User: The target is a fimbrial protein from Providencia.

Target sequence: MTGKDLIKNINFLDLNPSDFNQIGSTSATQPISIHLENCSGKVNNMSYKFSGEEDDNDPTLLKILGKANSLEGDIATGLAIEILDKYRKKISLNTKYALNEVITTPSYDLNFYLRYKSTQINIGSGDASSLLFLDIYYE

Starting nanobody, numbered sequentially along the chain: QVQLQESGGGLVQAGGSLRLSCAASGNIVSRYGMGWYRQAPGKEREFVAAILRGGSTYYADSVKGRFTISRDNAKNTVYLQMNSLKPEDTAVYYCASLRFNYWGQGTQVTVSS

In silico complex, binder last:
């Protein structure tokens, strides 16, 4: 039973630099939903891990990469992406967490939130997209 | 200076296989997440596969079960084994670090029906 290979291309439309006036300032959250299919029988003892390139200043945050075809100078700087669970509690990158849910339906949506978080005083606006991977572990 | 060089592309019939290689001139394959991307004519470059520093692998839905990314740290090389090829897999394939600070020049893969 495998839960690998969920790929999310994260792209927020616009950053407002005035929202980031100190290290640790955050943007509004955006929801993400991960659809699970073919959930045979009762599924319990699930866990998950979000994976990706770690921010240079805070390894618990996802590094902003820009789109693959973006020029270096067009990529946002001084920011990273924070992942939150459905209760808005921080999820650290590259860290396994228990999913305290029992799934009894053939399909199910997992809900998380993303937001930008400043990691430096000086913020450069630009392409703020990234790659985020998710593993789901079943027992 | 670190350079990435793809090889192994070519013309192949649908259902066939190819193995792409990405040789690095520096010691980056063990230190960074690495990926394969592709670009078909008139389309944007798209994600194909990744291998993270810890060895976890990820695939685009369109290639899952057919393609396998791997690496050989001793040879500083990343591979993409492509099986059950389809005409829609036709593209230039690029090797890159996931931080996008190192890119190869690309290798053409053409899958004929």
């Amino acid at each position: 039973m495998t839960g690998k290979d969920l790929i999310k291309n994260i792209n927020f439309l616009d950053l407002n630099p005035s929202d980031f006036n100190q290290i640790g300032s955050t943007s509004a959250t955006q929801p993400i939903s991960i659809h699970l299919e073919n959930c045979s029988g009762k599924v319990n003892n699930m866990s998950y891990k979000f994976s990706g390139e770690e921010d240079d200043n805070d390894p618990t945050l996802l590094k902003i990469l820009g789109k693959a075809n973006s020029l270096e100078g067009d990529i946002a700087t001084g920011l990273a992406i924070e992942i939150l669970d459905k209760y808005r509690k921080k999820i650290s990158l590259n860290t396994k967490y228990a999913l305290n849910e029992v799934i009894t339906t053939p399909s199910y949506d997992l809900n998380f939130y993303l937001r930008y978080k400043s990691t430096q005083i000086n913020i450069g606006s630009g392409d703020a997209s990234s790659l985020l991977f998710l593993d789901i572990y079943y027992e | 200076q670190v350079q990435l060089q793809e090889s192994g592309g070519g013309l192949v019939q649908a259902g066939g296989s190819l193995r792409l290689s990405c040789a690095a001139s520096g010691n980056i394959v063990s230190r960074y997440g690495m990926g394969w991307y592709r670009q078909a004519p008139g389309k944007e470059r798209e994600f194909v596969a990744a291998i993270l520093r810890g060895g976890s692998t990820y695939y685009a839905d369109s290639v899952k079960g057919r393609f396998t990314i791997s690496r050989d740290n001793a040879k500083n090389t990343v591979y993409l084994q492509m099986n059950s090829l389809k005409p829609e897999d036709t593209a230039v394939y690029y090797c890159a670090s996931l931080r996008f600070n190192y890119w190869g020049q690309g290798t053409q893969v053409t899958v004929s029906s």

Model: All structures and binding effects here are computed, not measured.

User: Binder A50 and Y58, in CDR2, rest against target F133, and Y58 hydrogen-bonds to target D135. Is it true that A50L with Y58V would leave binding unaffected?

Model: No, predicted binding drops. Both positions still touch F133, but valine cannot form the hydrogen bond. The binder shifts, and its R99 loses a salt bridge to target E53. These polar losses may explain the drop. The starting design remains the template.

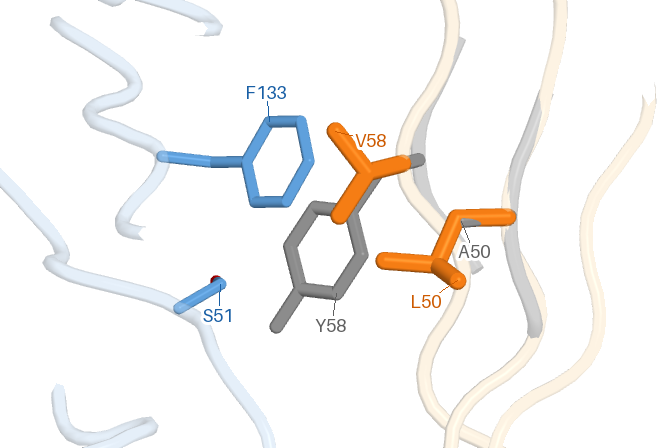
Y58V and A50L near target S51 and F133, with old side chains gray, new ones orange and target residues blue. Here and below, any dashes link polar atoms that lie close in one sampled model; the text follows the consensus of the predictions, so the two can differ.

User: Binder T57 grazes target K4 and D5, while L98 in CDR3 lies against target E53. How would binding shift with T57I and L98I?

Model: It would likely weaken. I57 makes no steady contact and I98 still meets E53, but binder R99 loses its hydrogen bond to the target's E54 backbone. Isoleucine's branching may disturb that neighbor.

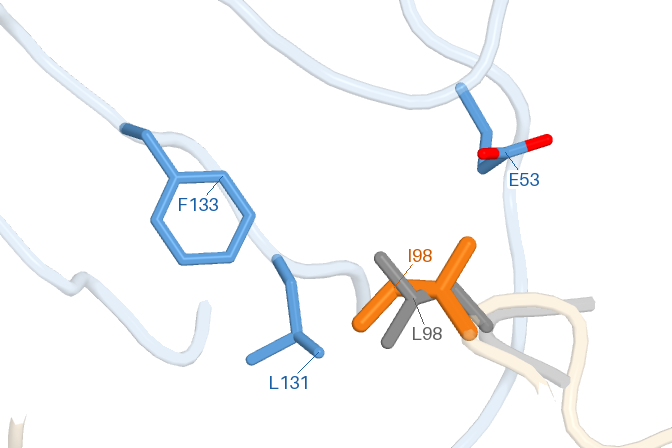
L98I near target E53, L131 and F133.

User: Binder Y59 brushes target I7, and R99 forms salt bridges with target E53 and D56. Which binds more tightly, the Y59I and R99N variant or the template?

Model: The template, by a wide predicted margin. The variant has no reliable placement. Short, neutral asparagine probably cannot replace arginine between the two acids, though Y59I may contribute.

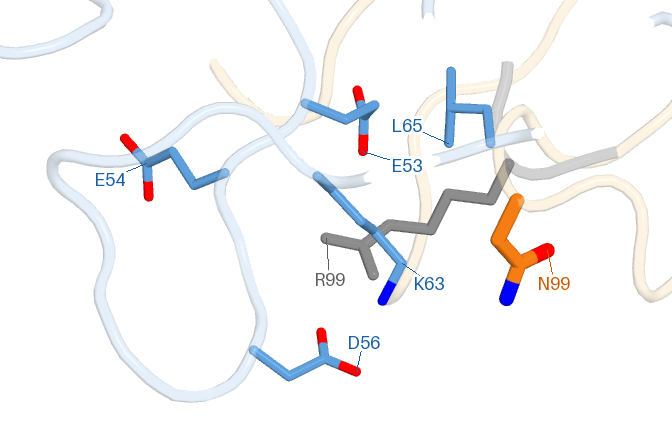
R99N near target E53, E54 and D56.

User: Binder L98 and R99 both lean on target E53. Would L98W with R99Y hurt binding?

Model: Yes, it is predicted to hurt badly, and no dependable pose emerges. Two bulky rings may crowd the acidic loop while removing the charge that complements it.

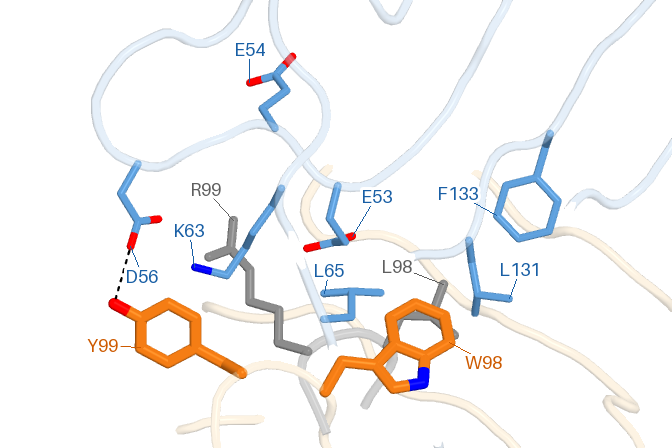
R99Y and L98W near target E53, D56 and L131.

User: Would you expect Y58Q with L98M to help, replacing the binder's ring on target F133 and D135 and its leucine on target E53?

Model: No, it should hinder engagement. Q58 keeps the F133 contact and D135 hydrogen bond, and M98 also reaches target L65 and L131. However, binder R99 loses its bridge to E53 and binder Y37 leaves target A68, which may outweigh the gains.

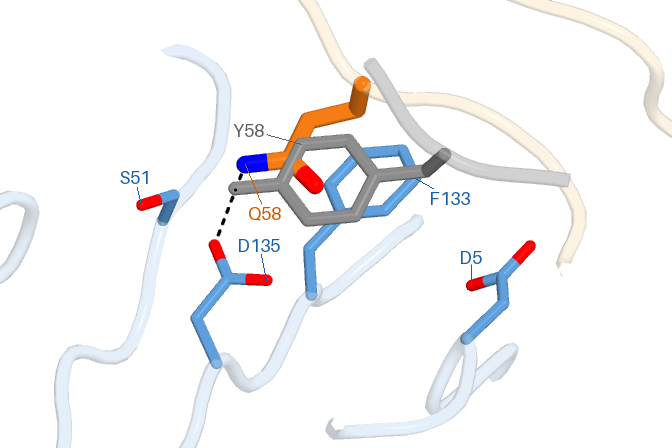
Y58Q near target F133 and D135.

User: Binder G33, in CDR1, skims target E53, and Y58 covers target F133 and D135. Would G33P with Y58N leave binding unaffected?

Model: No, predicted binding falls sharply, with no trustworthy pose. Proline may strain the loop, and asparagine lacks tyrosine's broad packing surface.

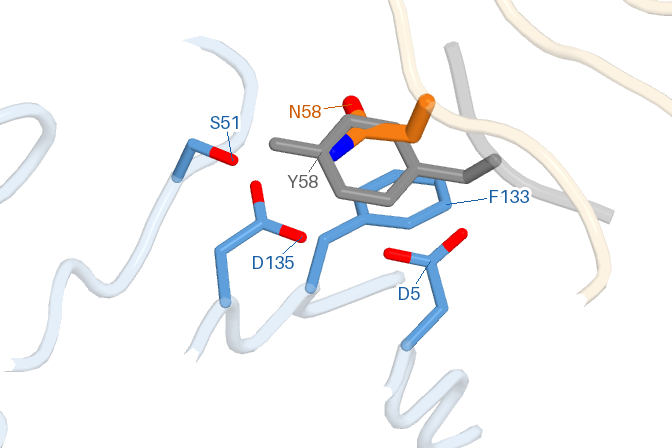
Y58N near target F133 and D135.

User: Binder S56 has no steady contact, while F100 sits against target L65 and A68. How would binding shift with S56K and F100Y?

Model: It would probably not shift. K56 gains a salt bridge to target D135, while Y100 gives up that packing and only grazes target D56. Gain and loss may cancel.

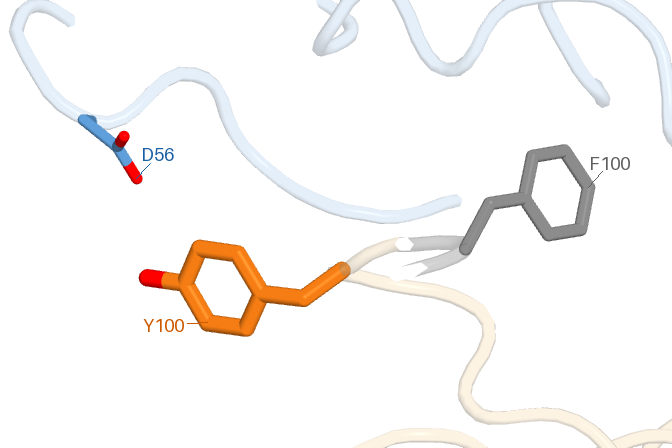
F100Y near target D56.

User: G33Q with Y58L changes the binder's glycine beside target E53 and its tyrosine on target F133 and D135. Does this variant or the template bind more tightly?

Model: The template is predicted to be far tighter, and the variant cannot be placed with confidence. Glutamine may fit poorly at 33, and leucine cannot hydrogen-bond to D135.

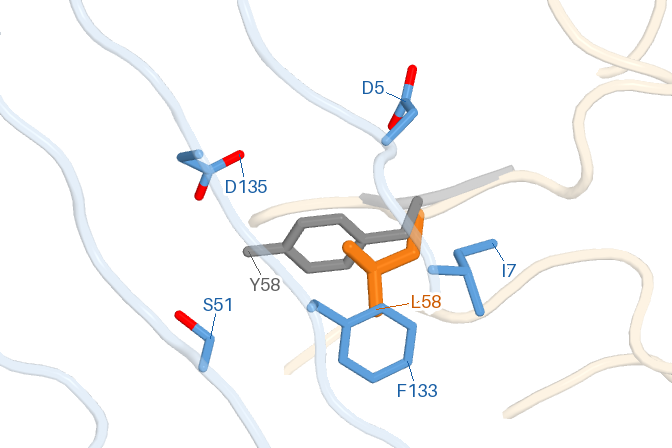
Y58L near target I7, F133 and D135, with the variant laid onto the template's pose.

User: Binder T57 lightly touches target K4 and D5, and R99 bridges target E53 and D56. Would T57Y with R99K hurt?

Model: Yes, it is predicted to hurt. Y57 only brushes K4. K99 keeps the D56 salt bridge but loses the one to E53 and the hydrogen bond to the target's E54 backbone. Charge alone seems insufficient, perhaps because arginine's forked tip serves several partners at once.

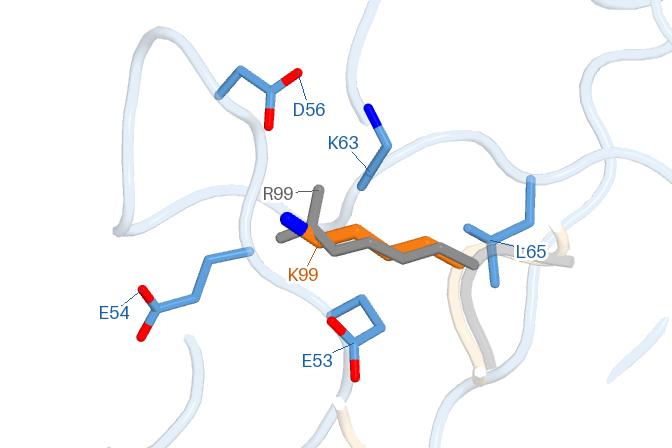
R99K near target E53, E54 and D56.

User: Binder Y58 engages target F133 and D135, while N101 in CDR3 has no steady partner. Would you expect Y58V with N101R to help?

Model: Yes, it should help, and this variant becomes the template. V58 keeps only F133, while R101 lies against target A68 and L131 in a shifted pose. Since Y58V fares worse alongside A50L, arginine's reach is the likelier benefit, though neither substitution appears alone.

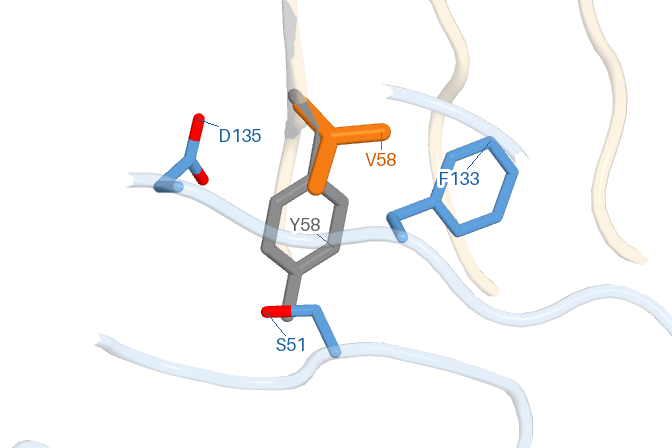
Y58V near target S51, F133 and D135, with the old binder laid onto the new pose.

User: Binder R101 now meets target A68 and L131, and G33 still skims target E53. Would G33D with R101P leave binding unaffected?

Model: No, computed binding drops steeply, leaving the pose uncertain. Aspartate may repel E53, while proline removes arginine's reach and constrains CDR3.

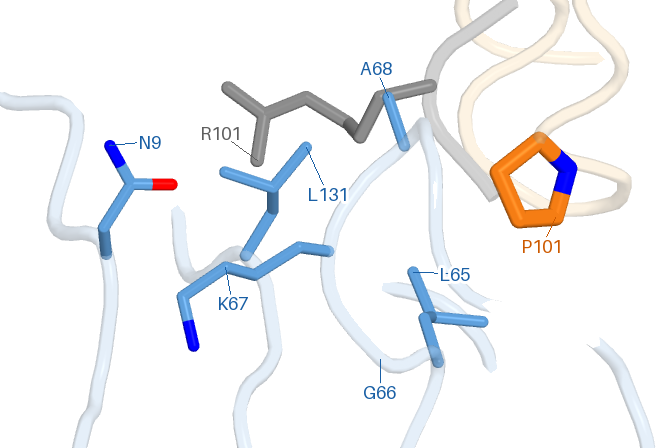
R101P near target G66, K67, A68 and L131.

User: In this template, binder R53 forms salt bridges with target E53 and D56, and binder G33 grazes E53. How would binding shift with G33R and R53H?

Model: It would likely weaken greatly, and no convincing pose is found. Mostly neutral histidine probably cannot sustain those bridges, and arginine may be too large at 33.

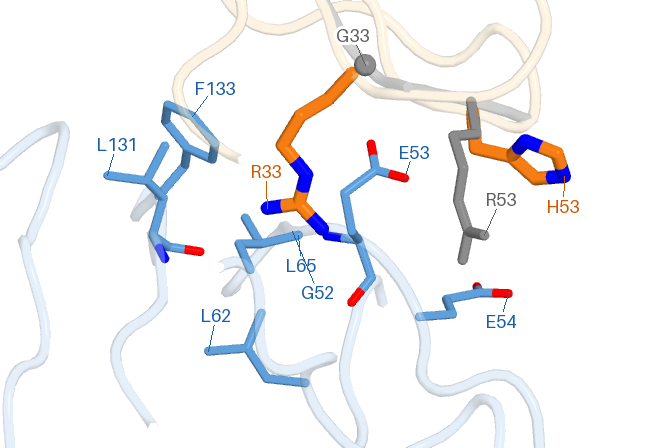
R53H and G33R near target G52, E53 and E54, with the variant laid onto the template's pose.

User: Binder G33 and L98 only brush target E53 here, with L98 also near target L65 and L131. Which binds more tightly, the G33I and L98F variant or the template?

Model: The template, according to the predictions. I33 meets target G52, E53 and F133, and F98 meets L131, but the pose shifts and binder F47 leaves F133. The added bulk may displace existing packing.

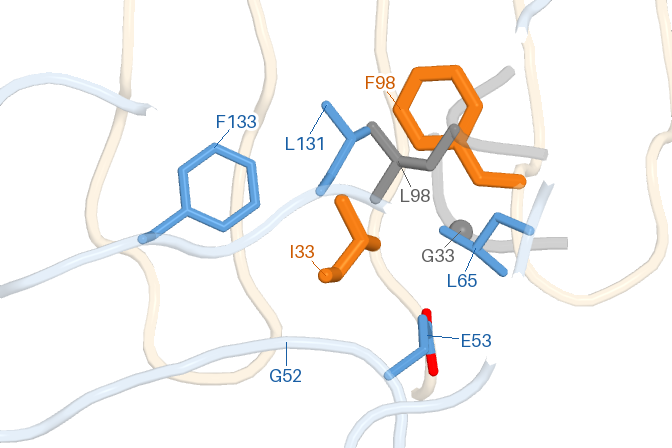
L98F and G33I near target E53, L131 and F133.

User: Binder G33 has only that glancing contact with target E53, and V58 rests on target F133. Would G33S with V58Y hurt?

Model: No, it should help, actually, and this becomes the template. S33 hydrogen-bonds to E53, while the restored Y58 covers target D5, F133 and D135 and regains its hydrogen bond to D135. The pose shifts, bringing binder framework residues Y37 and R45 onto target A68. Both hydroxyls find an acidic partner, so both may contribute.

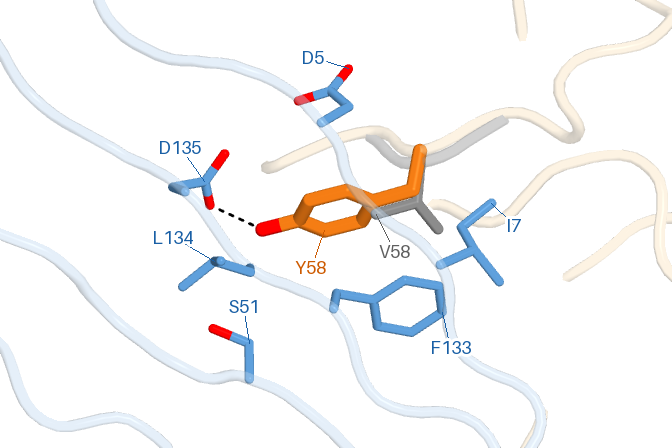
V58Y near target D5, F133 and D135, with the old binder laid onto the new pose.

User: Binder S30 and Y32, in CDR1, make no steady contact. Would you expect S30G with Y32D to help?

Model: No, predicted engagement seems unaffected, so the template stays. G30 finds no partner, and D32 sits near the like-charged target E53. New salt bridges, from binder R53 to E53 and binder R101 to target E72, may offset that repulsion.

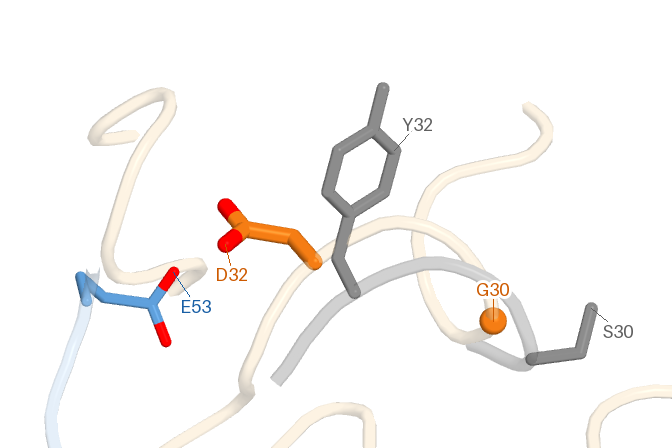
Y32D and S30G near target E53.

User: Binder Y32 is unengaged, while L98 now presses on target E53 and F133. Is it true that Y32D with L98I would leave binding unaffected?

Model: Yes, predicted binding is essentially unaffected, and the template stays. D32 again approaches E53, and I98 makes only light contacts. A salt bridge from binder R53 to E53 may compensate.

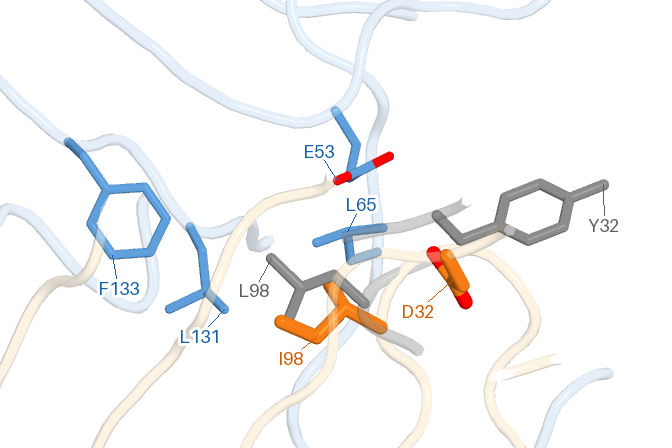
L98I and Y32D near target E53, L65 and L131.

User: Binder L52 lies on target F133, and Y59 has no steady contact. How would binding shift with L52F and Y59P?

Model: It would likely weaken. F52 keeps F133 and adds target S51 and G52, while P59 stays unengaged, so the contacts do not explain the loss. Proline might distort the strand carrying binder Y58.

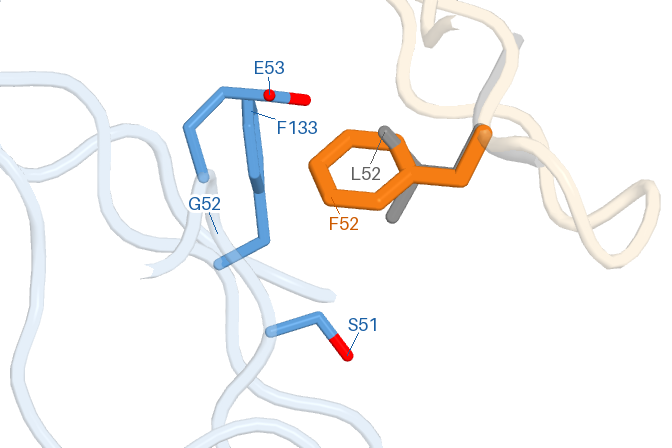
L52F near target S51, G52 and F133.

User: Binder T57 has no steady partner, while R99 holds target E53, D56 and the E54 backbone. Which binds more tightly, the T57L and R99G variant or the template?

Model: The template, by a large computed margin. L57 makes no steady contact, G99 merely grazes target L65, and binder R101 loses its hydrogen bonds to the target's G66 and K67 backbone. Removing R99's polar network is the likely cause.

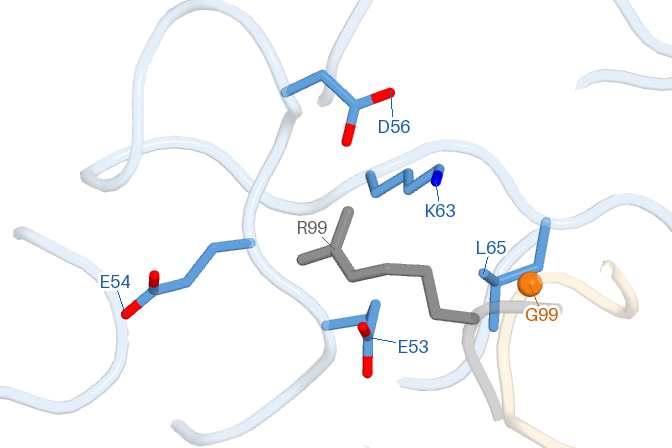
R99G near target E53, E54, D56 and L65.

User: Which design comes out best overall?

Model: The one carrying G33S and N101R, with Y58 restored. It is predicted to bind far better than the start, with a confidently modelled interface.

Final sequence: QVQLQESGGGLVQAGGSLRLSCAASGNIVSRYSMGWYRQAPGKEREFVAAILRGGSTYYADSVKGRFTISRDNAKNTVYLQMNSLKPEDTAVYYCASLRFRYWGQGTQVTVSS

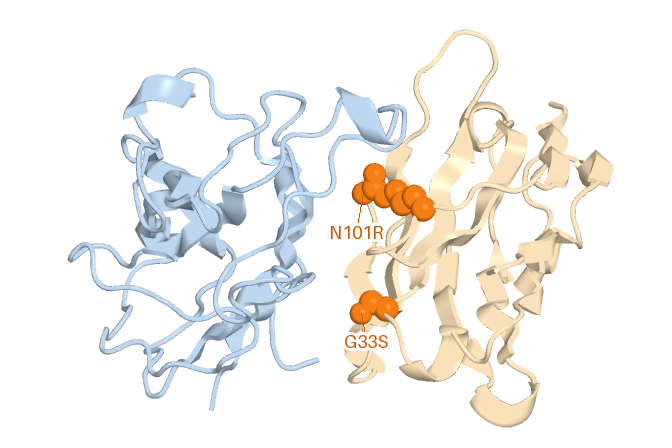
The whole final complex, with the target pale blue, the binder pale orange and the G33S and N101R side chains as orange spheres.

User: What does this target want from a binder?

Model: The predictions favor arginine at binder position 99 for the target's acidic loop at E53, E54 and D56, with a small hydrogen-bond donor, serine, at 33. Around target F133, they favor hydrophobic packing from binder F47, L52 and L98, plus Y58, whose hydroxyl reaches target D135. Along the target's G66 to N69 loop, they favor a long donor, binder R101, bonding to the backbone while binder Y37, R45 and W103 surround target A68.

They disfavor replacing R99, even with lysine, placing aromatic rings at 98, putting residues larger than serine at 33, and introducing proline at 33, 59 or 101. Because the substitutions come in pairs, each of these single-position preferences remains an inference.